The surface covered by this binder was a nonpolar stretch where a helix met several strands, bordered by loops and scattered positive charges. It belonged to a Flavobacteriales cAMP-binding domain, of the kind found in CRP or in regulatory subunits of cAMP-dependent protein kinases.

The target read: MIKIHFEPLDIKKKKILIEKNSPCNKLFFVNKGLLRAFYIDSNGNEFTRRISWESGFLTNMDSFRKNGIDNNETIECIENAEILQITKKDLDLLLSGSENLAKVYQAILEKYMAINIRRYHHISTSTPLERLIYFNKNYPSLKNRINDSILASFLSISRKTLIRTKQELIRR

The starting minibinder, 71 residues long, read: MTEEEKEKEEQKRQQIMVALPLKKSAKKLLVSDDYPDYDDNDEEQKKENLRILKKAEKIIDEVIEEVRALN

Here is the predicted structure of the unmutated complex.
Amino acid sequence: MIKIHFEPLDIKKKKILIEKNSPCNKLFFVNKGLLRAFYIDSNGNEFTRRISWESGFLTNMDSFRKNGIDNNETIECIENAEILQITKKDLDLLLSGSENLAKVYQAILEKYMAINIRRYHHISTSTPLERLIYFNKNYPSLKNRINDSILASFLSISRKTLIRTKQELIRR
Amino acid sequence: MTEEEKEKEEQKRQQIMVALPLKKSAKKLLVSDDYPDYDDNDEEQKKENLRILKKAEKIIDEVIEEVRALN
Repeated sequence: MIKIHFEPLDIKKKKILIEKNSPCNKLFFVNKGLLRAFYIDSNGNEFTRRISWESGFLTNMDSFRKNGIDNNETIECIENAEILQITKKDLDLLLSGSENLAKVYQAILEKYMAINIRRYHHISTSTPLERLIYFNKNYPSLKNRINDSILASFLSISRKTLIRTKQELIRR
Repeated sequence: MTEEEKEKEEQKRQQIMVALPLKKSAKKLLVSDDYPDYDDNDEEQKKENLRILKKAEKIIDEVIEEVRALN
């Protein structure tokens, strides 16, 4: 019998949990604090794909589903956190023992996929001002918890554009 | 207790450790003020999500009771 456990960890801000090009074979759950997944494109621009806060999960699912191979993202703690983690192998074993837990897990994944697809569509079709308004509406739990550099990378705009956009929003 | 019974009890305890984060995440996604644009007009999806959450809560409670009965 494989011993399986969800290990609790206290993580300091700026700690790297998964480095790019290292296996992303772990799923993280946030009890407290913030984690993000981000990547850097061929031009050196940083993009934050996802930020996870309290009661949220985080992994690079494209890598995690393949037991960690082909990971191109970094997972970083961006606010002092308490987290739980589990490997792909251990999660699969536990879910195989309960059809109902597997259905809950599947429903959670489907909800996150839909949220991420809507975010992607919004960013690809919206001005910087529209992206900031959308962020303020849909991410109230992140208000005042992330710096402008991370927010700009989450909105796929430069930090300079974000500062200008914030000034534009205030004038309205 | 046999070794087989000890292994089953440990597996159930580990399932509870996974079940609790899953329950918390499902609650967050169903009742949070976050992502209002996602669920704005989908009452059928809201009903299905609530059904799944209630079923998960029942399963977790049943597993906890089974573990307590073994001790």

The binder's first helix lay across that surface, the following loop reached the target's Trp53 and Pro140, and the second helix rested beside the target's Val104. All structures and binding effects here came from computation, not experiment. Each variant was compared with the template, meaning the best design so far, and every swap was in the binder.

The first variant combined Glu7 to Lys, Pro21 to Leu, Leu22 to Phe and Leu29 to Lys, and was predicted to diminish binding. In the template's first helix, Glu7 touched the target's Met1, Pro21 and Leu22 met aromatic rings including Phe57, and Leu29 lay against Ile108, Lys111 and Tyr112. The variant could not be placed reliably, so crowding and charge repulsion remained only possible explanations.

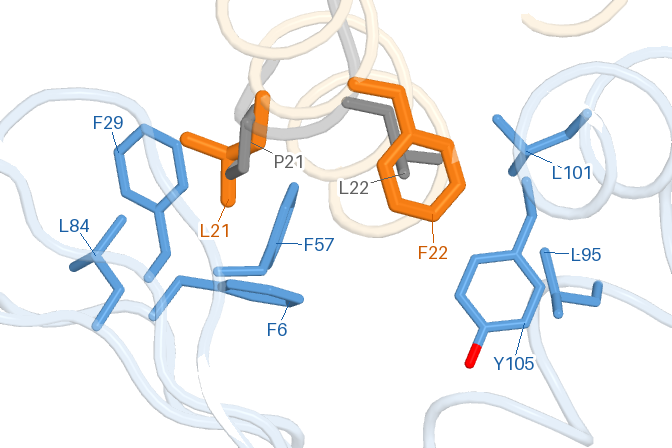
Leu22 to Phe and Pro21 to Leu near the target's Phe6, Phe29 and Phe57, with old side chains gray, new ones orange and target residues blue. Here and below, any dashes link polar atoms that lie close in one sampled model; the text goes by what most predictions agree on, which may be fewer bonds.

Ala19 to Ile, alone in the first helix, also diminished predicted binding. Both side chains touched the target's Leu101, but the binder's Gln15 lost its hydrogen bond to the target's Gly97 backbone, a possible cost in this setting.

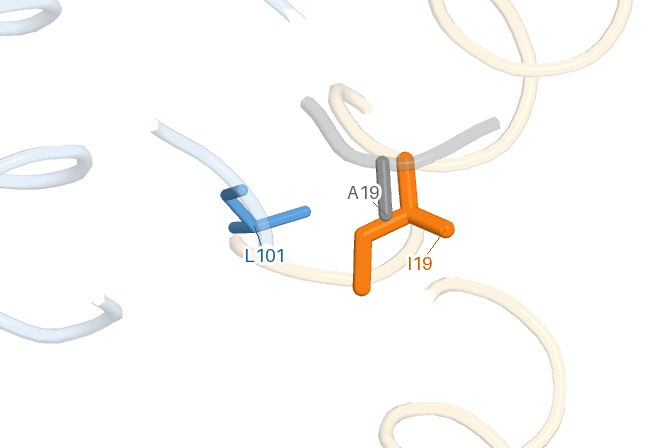
Ala19 to Ile beside the target's Leu101.

Pro21 to Ala, Leu30 to Trp, Asp33 to Lys and Tyr38 to Asp together were predicted to boost binding greatly, and made the new template. Leu30 had lacked a steady partner, whereas Trp30 spread over the target's Ala107, Ile108 and Lys111. Ala21 kept only Phe29 of the target's aromatic cluster, though alanine generally suits a helix better than proline. In the loop, Lys33 settled against the target's Pro140, while Asp38 gave up most of the tyrosine's contacts. Added burial and a steadier helix were plausible causes, but no swap was isolated.

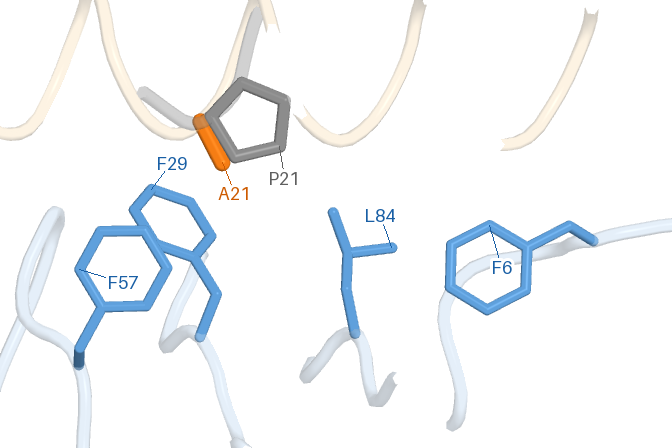
Pro21 to Ala among the target's Phe6, Phe29, Phe57 and Leu84.

With Lys28 to Arg, Leu29 to Lys, Ile59 to Ala and Val63 to Ile, computed binding diminished sharply. Arg28 preserved the hydrogen bonds to the target's backbone at Trp53 and Glu54. Lys29, however, brought a positive charge near the target's Arg50, and Trp30 lost touch with Ile108. The second helix also surrendered contacts with the target's Asn100, Leu101 and Val104. Repulsion, lost packing or both could have been responsible.

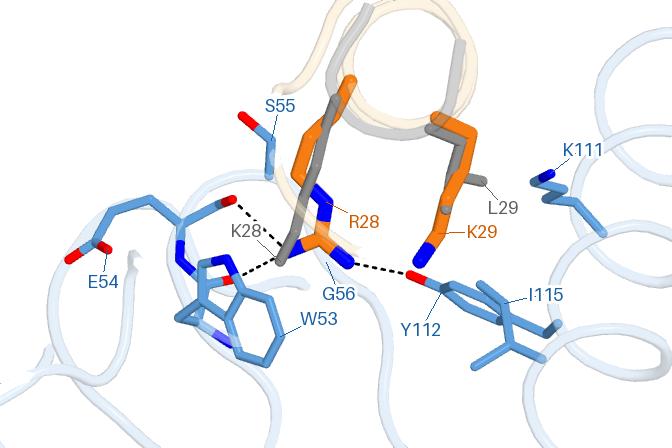
Lys28 to Arg and Leu29 to Lys near the target's Trp53, Glu54, Lys111 and Tyr112.

Ala56 to Leu, in the second helix, was predicted to boost binding and was carried forward. Alanine had reached only the target's Val104. Leucine reached Ala107 too, presumably burying more of that helix's nonpolar face.

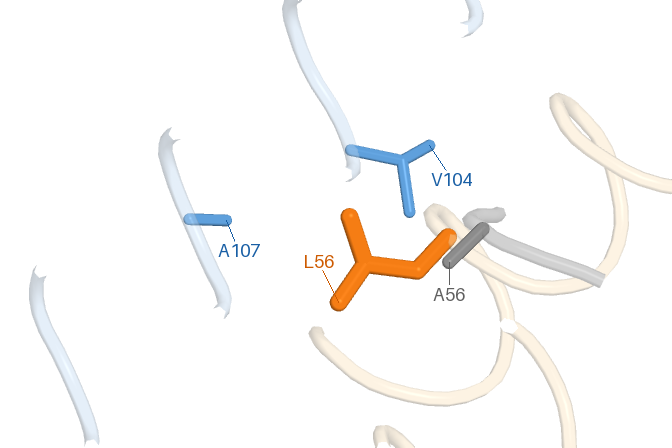
Ala56 to Leu beside the target's Val104 and Ala107.

Met17 to Tyr, Ala19 to Arg, Ser25 to Ala and Lys33 to Gln left expected binding about level, so the template stood. Tyr17 kept the target's Phe6 and traded Pro8 for Leu84, while Arg19 leaned on Leu101. Ala25 met the target's Phe57 as serine had, and Gln33 stayed peripheral. Extra contacts near the target's N-terminus brought no evident net benefit.

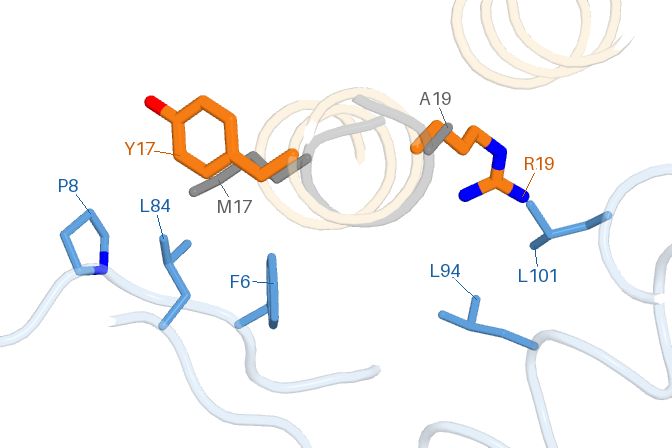
Met17 to Tyr and Ala19 to Arg near the target's Phe6, Pro8, Leu84 and Leu101.

The loop swap Asp37 to Gly made little difference to predicted binding and was not kept. Aspartate had only grazed the target's Lys111 and Arg118 in this template, and glycine merely brushed Asn138, so there was apparently little to lose.

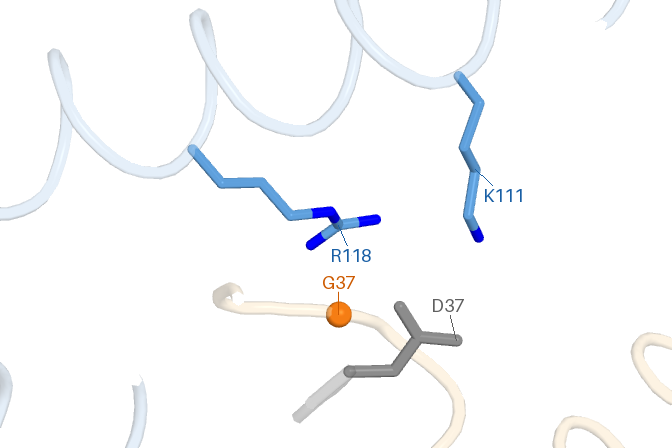
Asp37 to Gly near the target's Lys111 and Arg118.

Ala19 to Ile returned alongside Ile59 to Val, and the pair boosted predicted binding, entering the template. Ile19 firmed up a faint contact with the target's Leu101, while Val59 retained Asn100 and Val104. The binder's Lys8 now touched the target's Met1, and Gln11 and Gln15 hydrogen-bonded to its backbone at Ile4 and Ile2, although Leu56 slipped off Ala107. Since Ile19 alone had been unfavorable earlier, its effect might have depended on the intervening swaps, or Val59 might have supplied the gain.

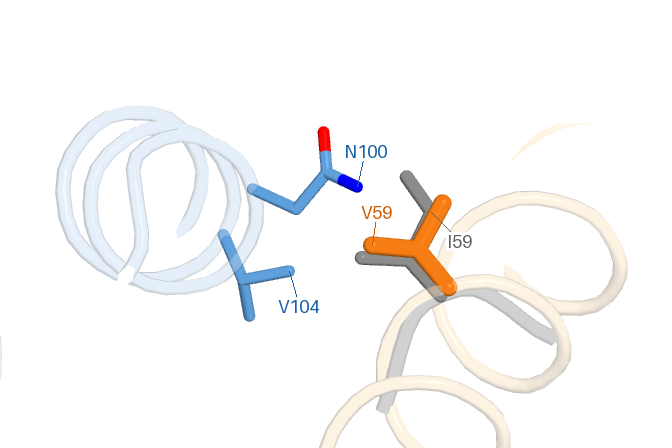
Ile59 to Val beside the target's Asn100 and Val104.

Modelled binding held roughly steady with Lys24 to Arg and Asp38 to Asn, and neither was adopted. Arg24 stayed against the target's Phe29 and added a hydrogen bond to Asn31, while position 38 remained marginal. The binder's Tyr35 lost contact with the target's Tyr139, perhaps offsetting the new bond.

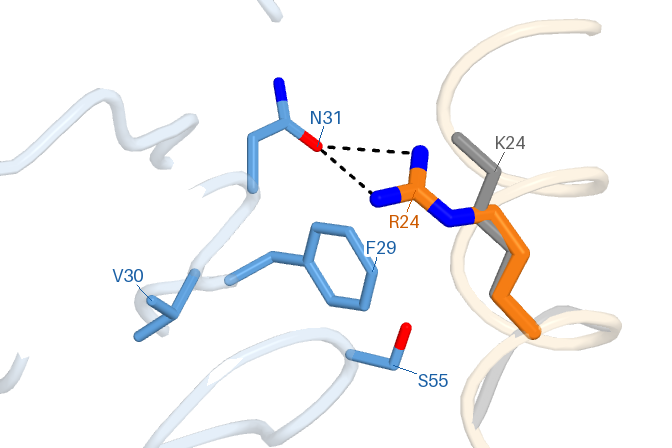
Lys24 to Arg near the target's Phe29 and Asn31.

Pairing Ala21 to Tyr with Asp34 to Met was predicted to diminish binding severely. In the template, Ala21 nestled among the target's Phe6, Phe29 and Phe57, and Asp34 hydrogen-bonded to both the backbone and side chain of its Ser141. No dependable arrangement emerged for the variant. Tyrosine might have overfilled the aromatic site, and methionine was poorly equipped to replace those bonds, but their effects could not be separated.

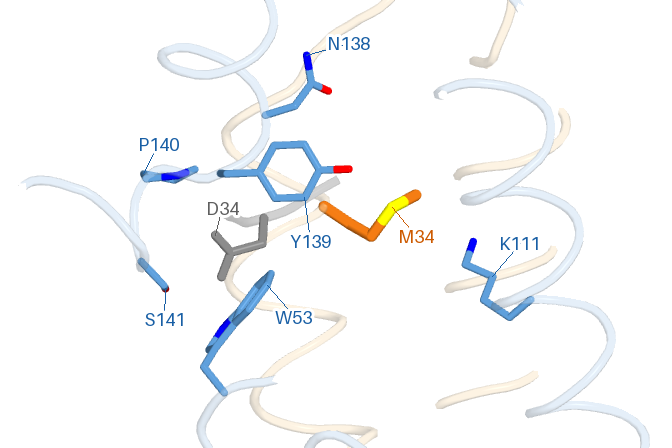
Asp34 to Met, with the variant overlaid on the template's pose, near the target's Trp53, Pro140 and Ser141.

A variant carrying Met17 to Ile, Tyr35 to Asn, Asp40 to Asn and Ile60 to Tyr greatly diminished computed binding. Tyr35 had lain against the target's Trp53, Ile115 and Tyr139 and shared a backbone hydrogen bond with Asn138, whereas asparagine only skimmed the surface. Ile17 lost the target's Pro8, Tyr60 lost Val104, and position 40 hardly engaged either way. Neighboring loop residues found new partners, but these seemingly could not repay the lost packing.

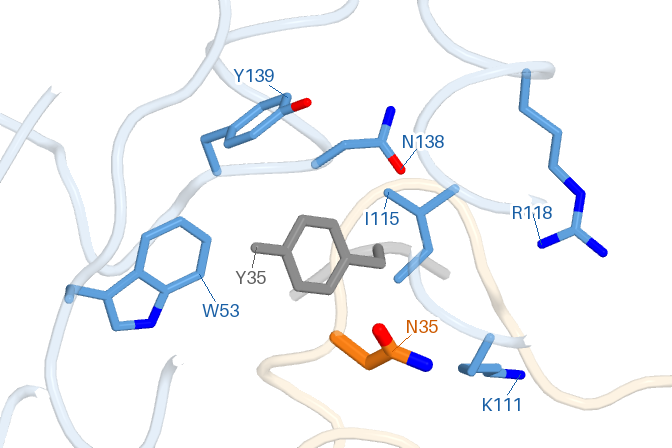
Tyr35 to Asn among the target's Trp53, Ile115, Asn138 and Tyr139.

Ala21 to Gly was predicted to diminish binding. Without the methyl group, this position left the target's Phe6 and scarcely reached Phe29 and Phe57, and several contacts with the target's N-terminus also disappeared. Glycine probably left a gap and loosened the helix.

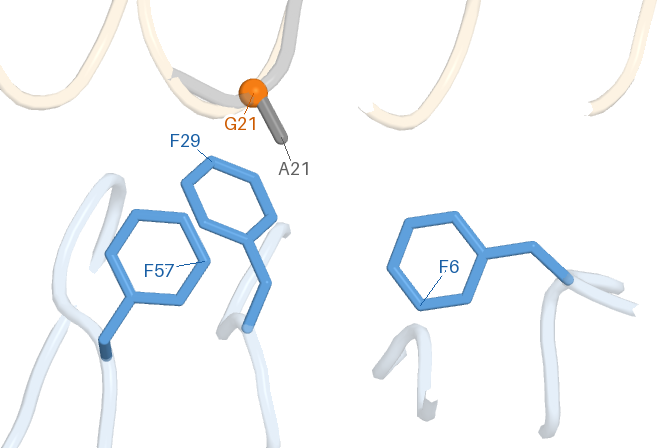
Ala21 to Gly facing the target's Phe6, Phe29 and Phe57.

Glu7 to Gln with Asp34 to Leu diminished expected binding. Neutral Gln7 forfeited a salt bridge to the target's Lys3. Leu34 still touched the target's Trp53 but lost Pro140 and the hydrogen bonds to Ser141, and the binder's Tyr35 and Pro36 shed contacts too. This suggested that aspartate helped position the loop, though either swap could have contributed.

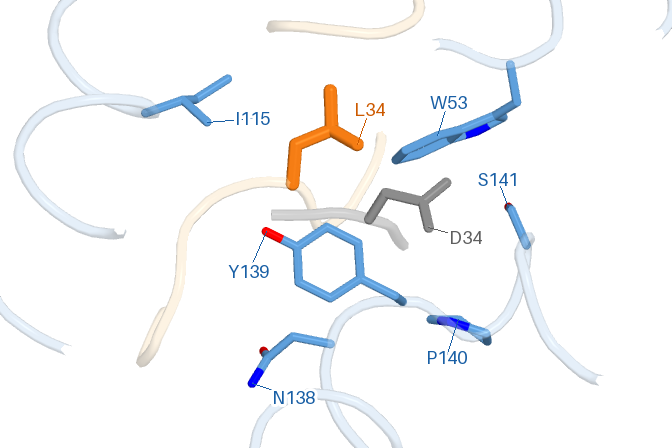
Asp34 to Leu near the target's Trp53, Pro140 and Ser141.

For Gln15 to Phe with Ile60 to Asn, the prediction was diminished binding. Phe15 kept the target's Leu94 and gained Leu101, but abandoned Ile2 and Ile4, including a backbone hydrogen bond that its ring could not make. Asn60 still met the target's Val104, likely a poorer match for a polar amide than for isoleucine.

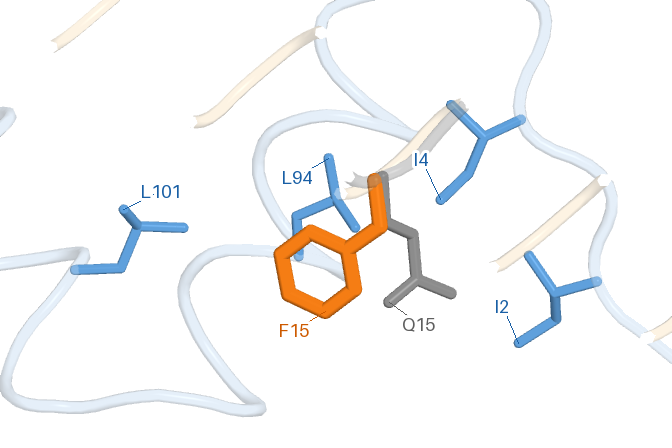
Gln15 to Phe among the target's Ile2, Ile4, Leu94 and Leu101.

Ser25 to Ala with Pro36 to Ser was predicted to leave binding essentially unchanged, and the template stayed. Ala25 kept the contact with the target's Phe57, again suggesting that the hydroxyl was dispensable. Ser36 exchanged proline's packing against the target's Asn138 for a hydrogen bond from its own backbone.

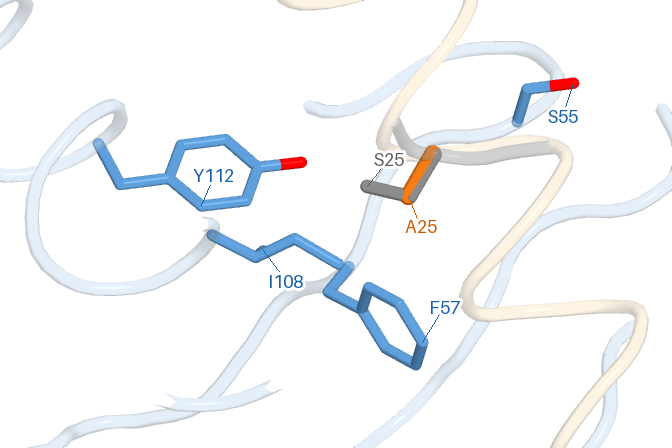
Ser25 to Ala near the target's Ser55, Phe57, Ile108 and Tyr112.

The best design overall thus carried Pro21 to Ala, Leu30 to Trp, Asp33 to Lys, Tyr38 to Asp, Ala56 to Leu, Ala19 to Ile and Ile59 to Val. It was predicted to bind far better than the start, through a confidently modelled interface.

Its sequence read: MTEEEKEKEEQKRQQIMVILALKKSAKKLWVSKDYPDDDDNDEEQKKENLRILKKLEKVIDEVIEEVRALN

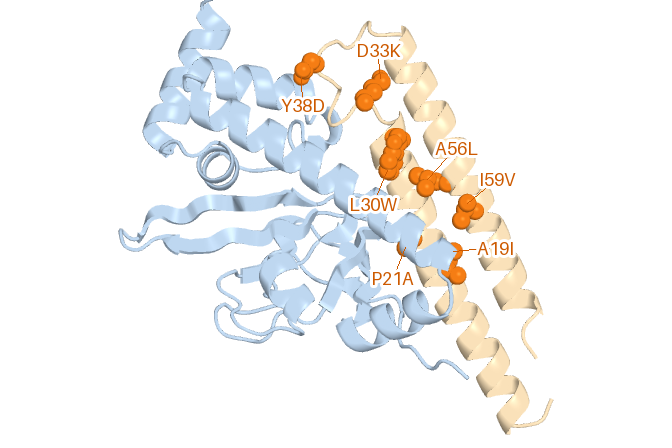
The whole final complex, with the target pale blue, the binder pale orange and side chains that differ from the start as orange spheres.

Against this target, the predictions favored a closely fitted nonpolar core with polar anchors at its edges. In the binder's first helix, that meant a small alanine at 21 facing the target's phenylalanines, leucines at 22 and 29, and a broad tryptophan at 30. In the second, it meant aliphatic side chains at 56, 59, 60 and 63 along the target's Leu101 and Val104. The binder's Glu7, Gln11 and Gln15 held the target's N-terminus, Lys28 and Asp34 supplied hydrogen bonds, and Tyr35 gave the loop an aromatic foothold. Binder positions 24, 25, 33 and 36 to 38 appeared more tolerant.

The predictions disfavored glycine at 21, along with variants carrying bulk there, a positive charge at 29, nonpolar replacements at 15 or 34, or a small polar residue at 35. Apart from the glycine result, those warnings rested on combined swaps and were correspondingly less certain.